Q: The target is the SMC-Scp complex subunit ScpB from the Parcubacteria group, with this sequence: MDKMNVASTIESVLFWKAEPISIGRLAEIIQVNEEEVLKGISELEILLRDRGVTLIRKDNSVALATAPSNAPFIEKLTKDELSKDIGKAGMETLAIVLYYGPISRREIDYIRGVNSAFIVRHLLVRGLVEKVEDKKDQRVFLYKPTFDLLAFLGTKKVEDLPEFDSIRSEFSSFVEQRDKQKDEHDKEQDRPQDNAVNLAP

The starting minibinder has this sequence: GSFDWALEIYKKYKDKNNNLLIVYFIGPDIKFNMLKSSGKLSDEDRDKFREIVDVFEKHLKDSESMQEFFKEARKEL

A: All structures and changes in binding discussed here are computed predictions, with no experimental measurement behind them.

Q: What happens when binder Lys31 is mutated to Glu?

A: Lys31, in helix 2, lies against target Glu170 and forms a salt bridge with it. Predicted affinity decreases, and the variant has no reliable bound pose. The likely cause is that an attractive pair of charges becomes a repulsive one. The starting design remains the baseline.

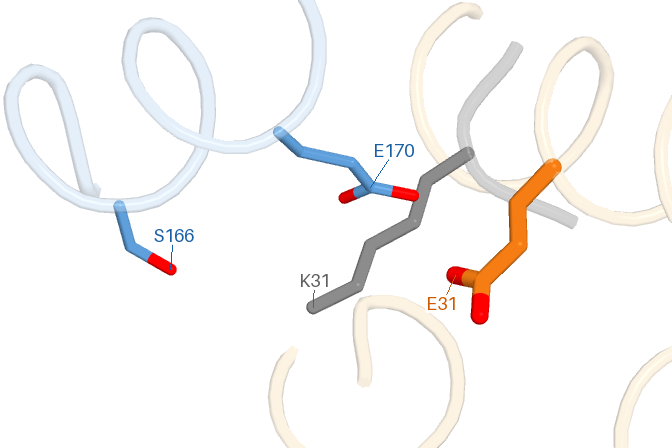
Binder Lys31 to Glu, with the old side chain in gray, the new one in orange, and target Ser166 and Glu170 in blue. These views use one predicted model apiece and draw its polar contacts as dashes; a bond that most other predictions lack is treated as absent in the text.

Q: What about Lys16 to Glu together with Asn19 to Lys?

A: Lys16, in a loop, only grazes target Pro72. Asn19, in helix 2, hydrogen bonds to target Glu75 through both side chain and backbone, and it touches target Leu82 and bonds to that residue's backbone. The pair decreases predicted affinity. With no dependable pose to inspect, neither mutation can be singled out.

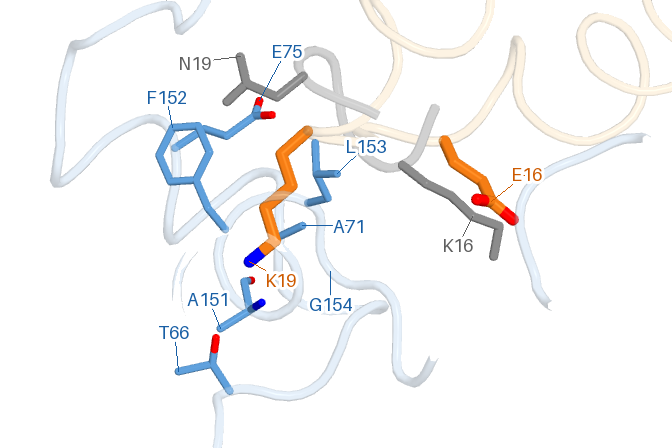
Asn19 to Lys and Lys16 to Glu, overlaid on the baseline pose near target Ala71, Glu75 and Phe152.

Q: And Asn19 to Met on its own?

A: This replaces the same link to target Glu75 and Leu82. Predicted affinity decreases, and the binder's placement becomes uncertain. Methionine cannot donate the hydrogen bonds that the amide does, which may explain the loss.

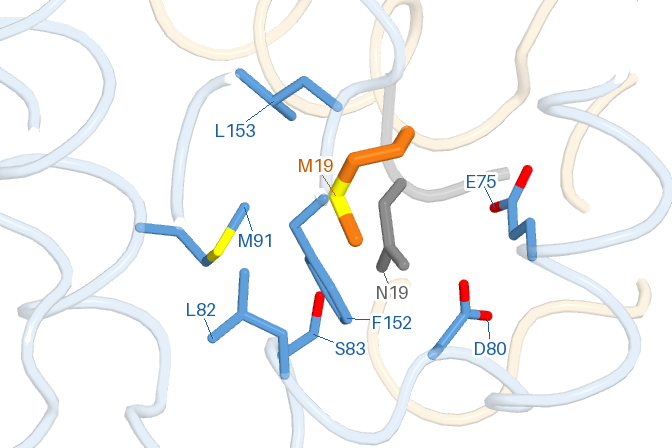
Asn19 to Met, shown with target Glu75, Leu82 and Phe152.

Q: How does a variant with Gly27 to Tyr, Ser37 to Arg and Ser65 to Leu fare?

A: Gly27 and Ser37, in helix 2, have no lasting contact with the target. Ser65, in helix 4, hydrogen bonds to target Glu81 and Ser83 and rests against Ser83 and Lys84. Predicted affinity increases, and all three mutations enter the baseline.

Tyr27 now lies on target Ile167 and Phe171 and hydrogen bonds to Glu170. Arg37 bonds to the backbone of target Tyr110 and Ile111 and touches Gly113, while Leu65 sits against target Ser83. Binder Ile22 loses its packing with target Met91, and binder Ser63 its bond to target Glu81. The larger side chains on helix 2 plausibly reach surface that the small ones cannot, though this variant does not separate the three contributions.

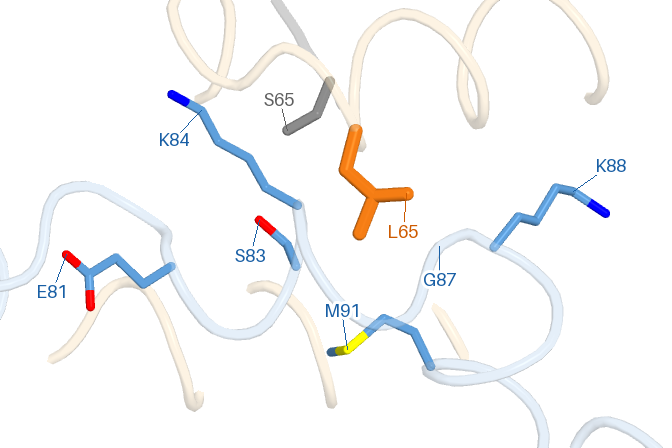
Ser65 to Leu, shown with target Glu81, Ser83 and Lys84.

Q: What do Asn19 to Asp and Glu68 to Asp do?

A: In this baseline Asn19 rests on target Phe152, and Glu68, in helix 4, has no regular partner on the target. Together the mutations decrease predicted affinity. Asp19 forms a salt bridge with target Lys79, and Asp68 stays unengaged. The binder shifts, however, and its Asn17 loses a hydrogen bond to the backbone of target Leu153. The new salt bridge may come at the expense of the surrounding fit.

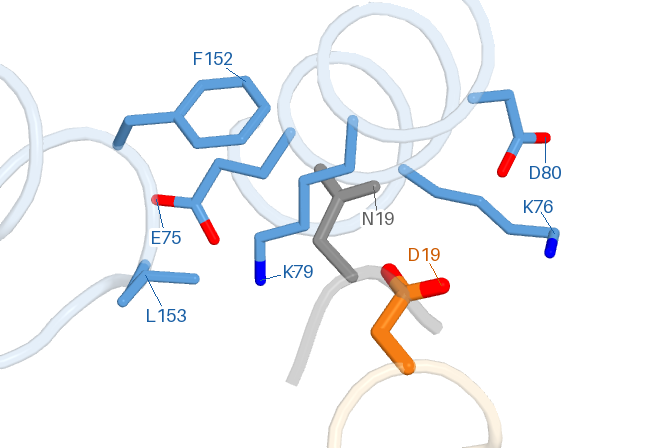
Asn19 to Asp, shown with target Glu75, Lys79 and Phe152.

Q: Suppose the mutations are Asn17 to Arg, Tyr24 to Glu and Arg37 to Phe?

A: Loop residue Asn17 touches target Ala71 and bonds to the Leu153 backbone. Tyr24, in helix 2, lies on target Pro162, and Arg37 bonds to the target backbone at Tyr110 and Ile111. Predicted affinity decreases sharply, and no trustworthy pose emerges. Phenylalanine lacks arginine's hydrogen bond donors, and glutamate is a poor substitute for a ring against proline, but any of the three could be responsible.

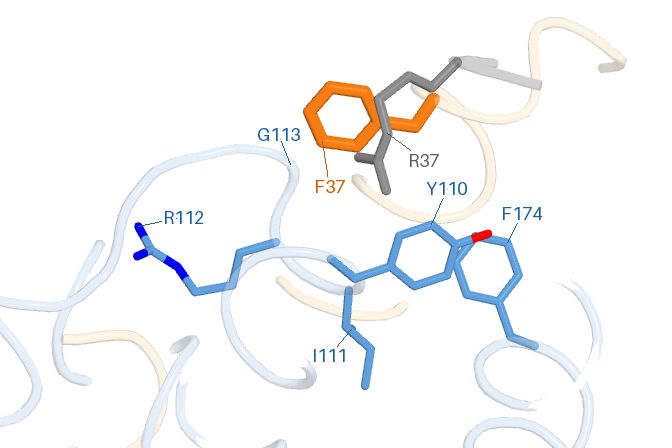
Arg37 to Phe, overlaid on the baseline pose near target Tyr110, Ile111 and Gly113.

Q: Does Lys16 to Ser make a difference?

A: Lys16 has only its glancing contact with target Pro72. Predicted affinity is essentially unchanged, so the baseline keeps lysine. Serine makes no consistent contact, suggesting that this side chain adds little to the interface.

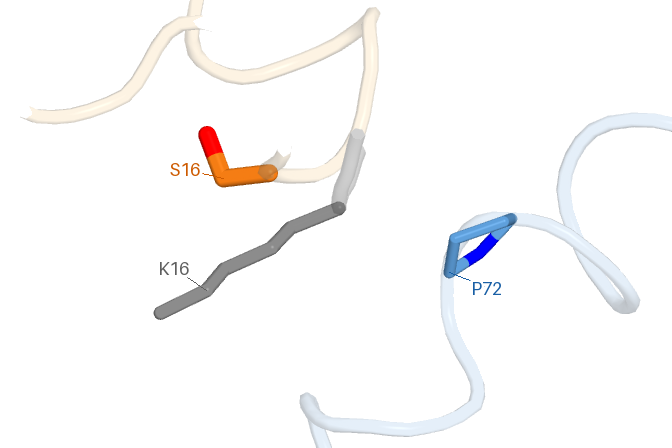
Lys16 to Ser, shown with target Pro72.

Q: What about Ile30 to Tyr with Glu72 to Tyr?

A: Ile30, in helix 2, nestles against target Glu92, Ile96 and Phe171, while Glu72, in helix 4, leans on target Lys88. There is a large decrease in predicted affinity, with no reliable pose. Tyrosine may be too bulky for the space Ile30 fills, although the mutation at 72 could also contribute.

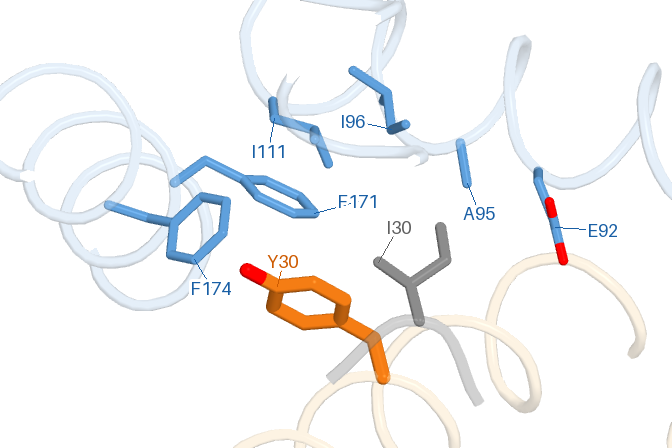
Ile30 to Tyr, shown with target Glu92, Ile96 and Phe171.

Q: And Arg37 to Ala alone?

A: Arg37 bonds to the backbone of target Tyr110 and Ile111 and touches Gly113. Shortening it decreases predicted affinity. Alanine makes no lasting contact, though binder Ile22 regains target Met91. This isolates a contribution from arginine, probably because its long side chain carries hydrogen bond donors to the target's backbone carbonyls.

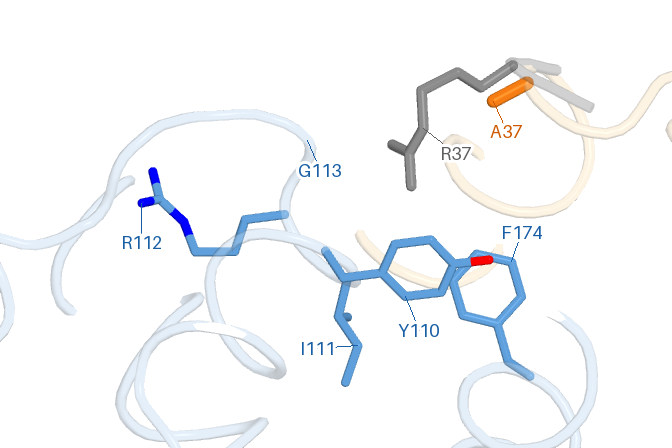
Arg37 to Ala, shown with target Tyr110, Ile111 and Gly113.

Q: How does Phe69 to Lys turn out?

A: Phe69, in helix 4, lies against target Lys88 and Met91. Predicted affinity decreases. Lys69 gains a salt bridge to target Glu92, but it loses Met91 and brings its positive charge close to Lys88. Binder Ile22 again picks up target Met91. Lost hydrophobic packing and added repulsion seem to outweigh the salt bridge.

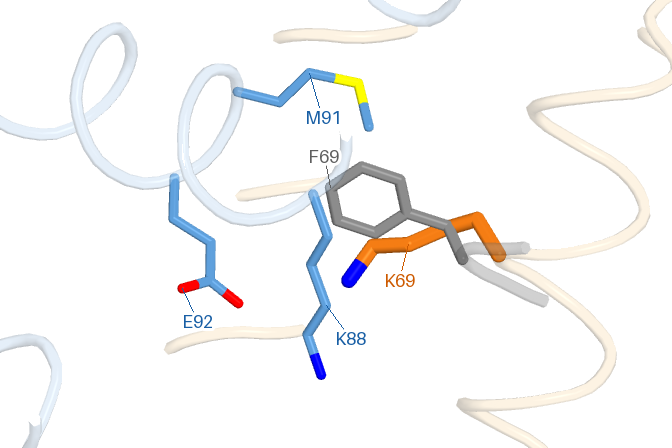
Phe69 to Lys, shown with target Lys88, Met91 and Glu92.

Q: What does Asn19 to Lys do by itself?

A: The baseline's Asn19 rests on target Phe152. This mutation increases predicted affinity and is carried forward. Lys19 lies along target Glu75, Phe152 and Leu153, hydrogen bonds to Thr78 and the Phe152 backbone, and bonds through its own backbone to Glu75. Binder Val23 also gains contact with target Ala95, and binder Tyr24 with target Ile167.

Lysine appears to offer both a long stem for packing and a donor at its tip, a combination that methionine and aspartate lack. Its earlier loss comes alongside Lys16 to Glu and on a different baseline, and either could account for the contrast.

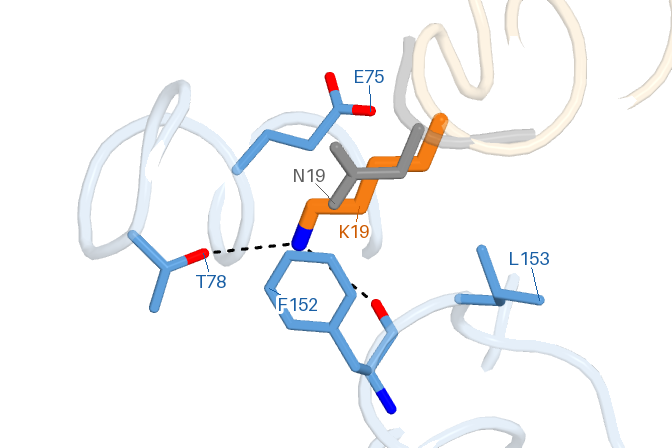
Asn19 to Lys, shown with target Glu75, Thr78, Phe152 and Leu153.

Q: What is the effect of Asp29 to Asn?

A: Asp29, in helix 2, sits near target Glu92, which is also negative. Predicted affinity holds about level, and aspartate stays. Asn29 only brushes target Lys88 and Glu92. Binder Val23 and Glu72 gain contacts with target Leu153 and Lys88 respectively, while binder Asn18 loses its backbone bond to target Glu75. The repulsion may be mild, or these changes may cancel out.

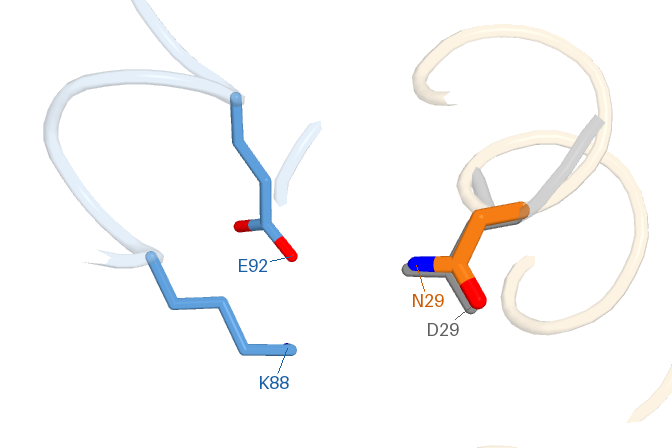
Asp29 to Asn, shown with target Lys88 and Glu92.

Q: How about Ser2 to Tyr plus Lys31 to His?

A: Ser2, in the binder's opening loop, skims target Glu170, the salt bridge partner of binder Lys31. Predicted affinity decreases greatly. The pose moves, Tyr2 still only skims Glu170, and His31 has no stable contact. Histidine is shorter and mostly neutral, so the missing salt bridge is a likely cause, though Tyr2 cannot be excluded.

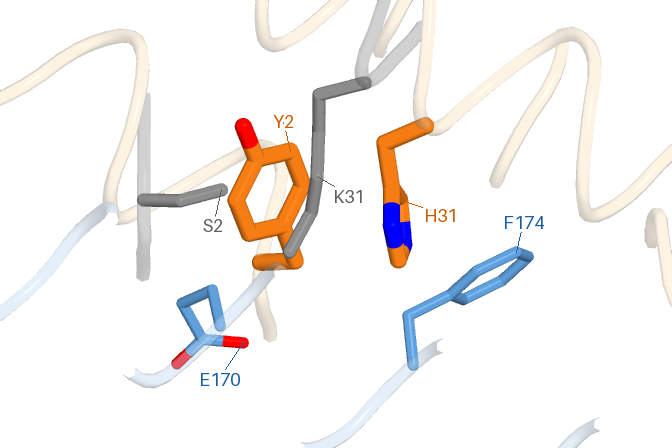
Lys31 to His and Ser2 to Tyr, shown with target Glu170 and Phe174.

Q: What happens with Tyr27 to Arg?

A: Tyr27 covers target Ile167, Glu170 and Phe171 and hydrogen bonds to Glu170. The result is a steep decrease in predicted affinity. Arg27 keeps only Ile167, and the binder shifts, with its Asn17 losing target Ala71 and Leu153 and its Asn18 losing the bond to target Glu75. The ring probably helps seat helix 2 in a way that flexible arginine cannot.

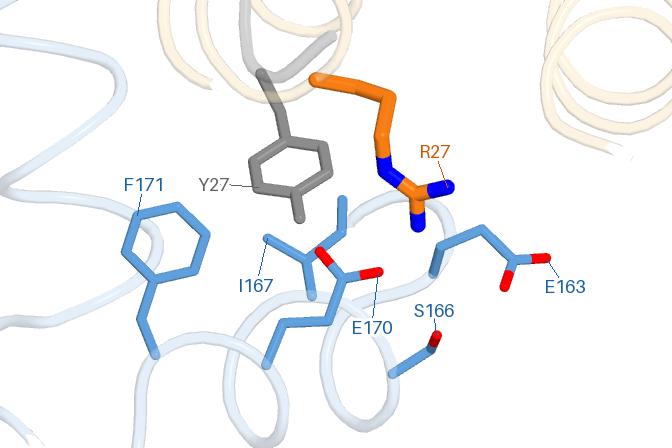
Tyr27 to Arg, shown with target Ile167, Glu170 and Phe171.

Q: And if Tyr27 to Arg is combined with Tyr24 to Phe?

A: Tyr27 has the contacts just described, and Tyr24 lies on target Pro162, Glu163 and Ile167. Predicted affinity again decreases by a wide margin. Phe24 retains only Glu163, and binder Lys19 loses target Leu153. Arg27 touches target Ile167 and forms a salt bridge with Glu170, while target Lys88 gains a salt bridge from binder Asp29 and contact with binder Glu72. These charge pairs apparently cannot replace the lost packing.

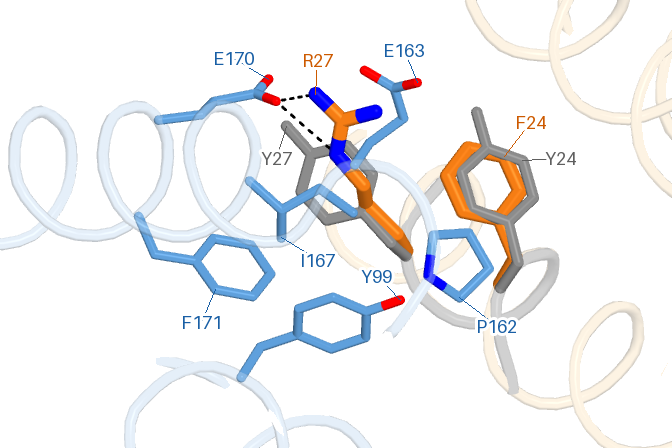
Tyr27 to Arg and Tyr24 to Phe, shown with target Pro162, Glu163, Ile167 and Glu170.

Q: What comes of Ile22 to Pro with Met34 to Arg?

A: Both are in helix 2, where Ile22 grazes target Met91 and Met34 rests on target Ile111 and Phe174. Predicted affinity decreases. Pro22 has no regular contact, while Arg34 bonds to target Tyr110 and touches it and Phe174. In a shifted pose, binder Lys12 and Tyr13 engage target Glu163, but Tyr13 leaves target Pro162, and binder Asn17 leaves target Ala71 and Leu153. Proline may distort the helix, though its effect is not isolated.

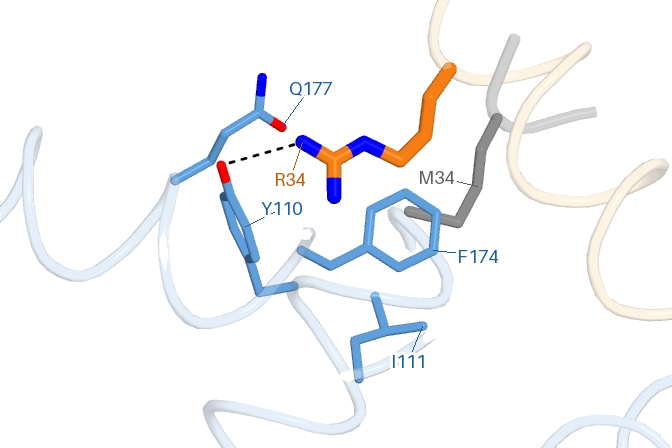
Met34 to Arg, shown with target Tyr110, Ile111 and Phe174.

Q: What about Trp5 to Lys with Met34 to Val?

A: Trp5, in helix 1, lies against target Glu163 and Ser166, and Met34 against target Ile111 and Phe174. Predicted affinity increases, making this variant the baseline. Lys5 touches Glu163, Val34 just reaches Ile111, and binder Glu72 gains contact with target Lys88. Lysine may suit its acidic neighbor, but both new side chains touch less of the target, so the contacts do not readily explain the gain.

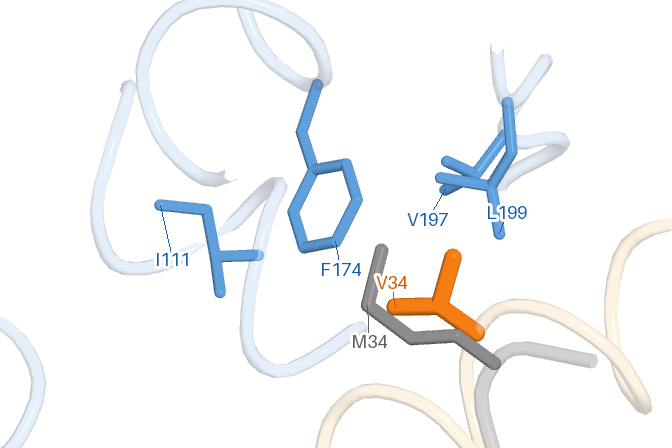
Met34 to Val, shown with target Ile111 and Phe174.

Q: What does Lys5 to Arg do?

A: Lys5 rests against target Glu163. Predicted affinity stays about the same, and lysine is retained. Arg5 adds a salt bridge to Glu163, and binder Leu20 gains target Leu153. The cost of stripping water from the charges may offset their attraction.

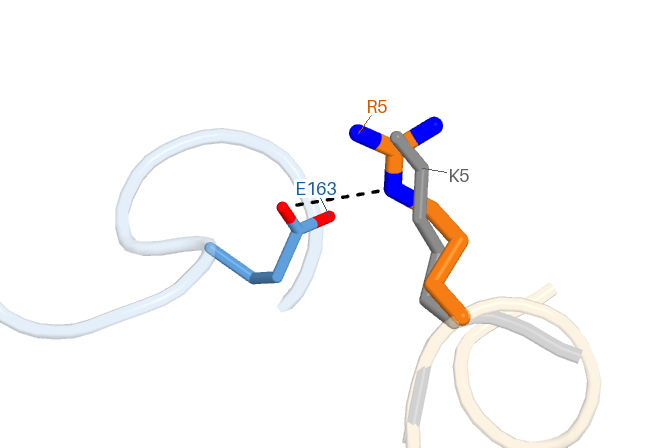
Lys5 to Arg, shown with target Glu163.

Q: Which design is best overall?

A: It carries Trp5 to Lys, Asn19 to Lys, Gly27 to Tyr, Met34 to Val, Ser37 to Arg and Ser65 to Leu. Its predicted affinity is far above that of the start, and its interface is modelled with confidence.

Its sequence is: GSFDKALEIYKKYKDKNNKLLIVYFIYPDIKFNVLKRSGKLSDEDRDKFREIVDVFEKHLKDSELMQEFFKEARKEL

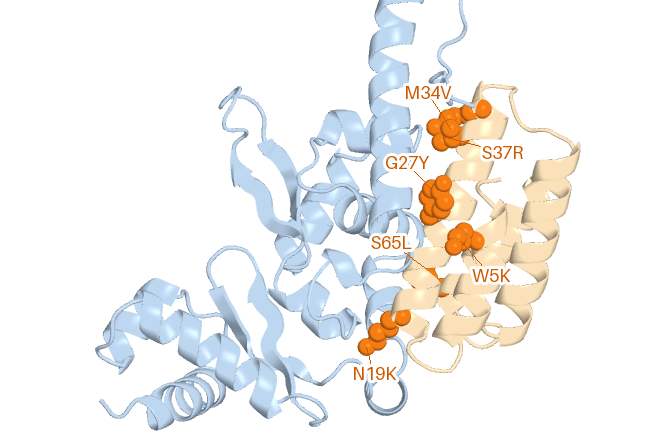
The final complex, with the target in pale blue, the binder in pale orange and side chains that differ from the start as orange spheres.

Q: What does this target want from a binder?

A: The predictions favor an interface carried mainly by helix 2, with aromatic and compact hydrophobic side chains at its center. Binder Tyr24 and Tyr27 cover the target surface around Pro162, Ile167 and Phe171, while binder Val23, Ile26 and Ile30 meet the target helix spanning Met91 to Leu98. From helix 4, Leu65 and Phe69 add packing around target Met91.

Around that center, they favor long, positive hydrogen bond donors: Lys19 reaching the backbone of target Phe152, Lys31 pairing with target Glu170, and Arg37 reaching the target backbone from Tyr110 to Arg112. Binder positions 5, 16 and 29 show some tolerance.

They disfavor glutamate at 31, alanine at 37, and trading the rings at 27 or 69 for positive side chains, even when a salt bridge results. Aspartate at 19, proline at 22 and a bulky ring at 30 also look best avoided, though that evidence comes only from combined mutations.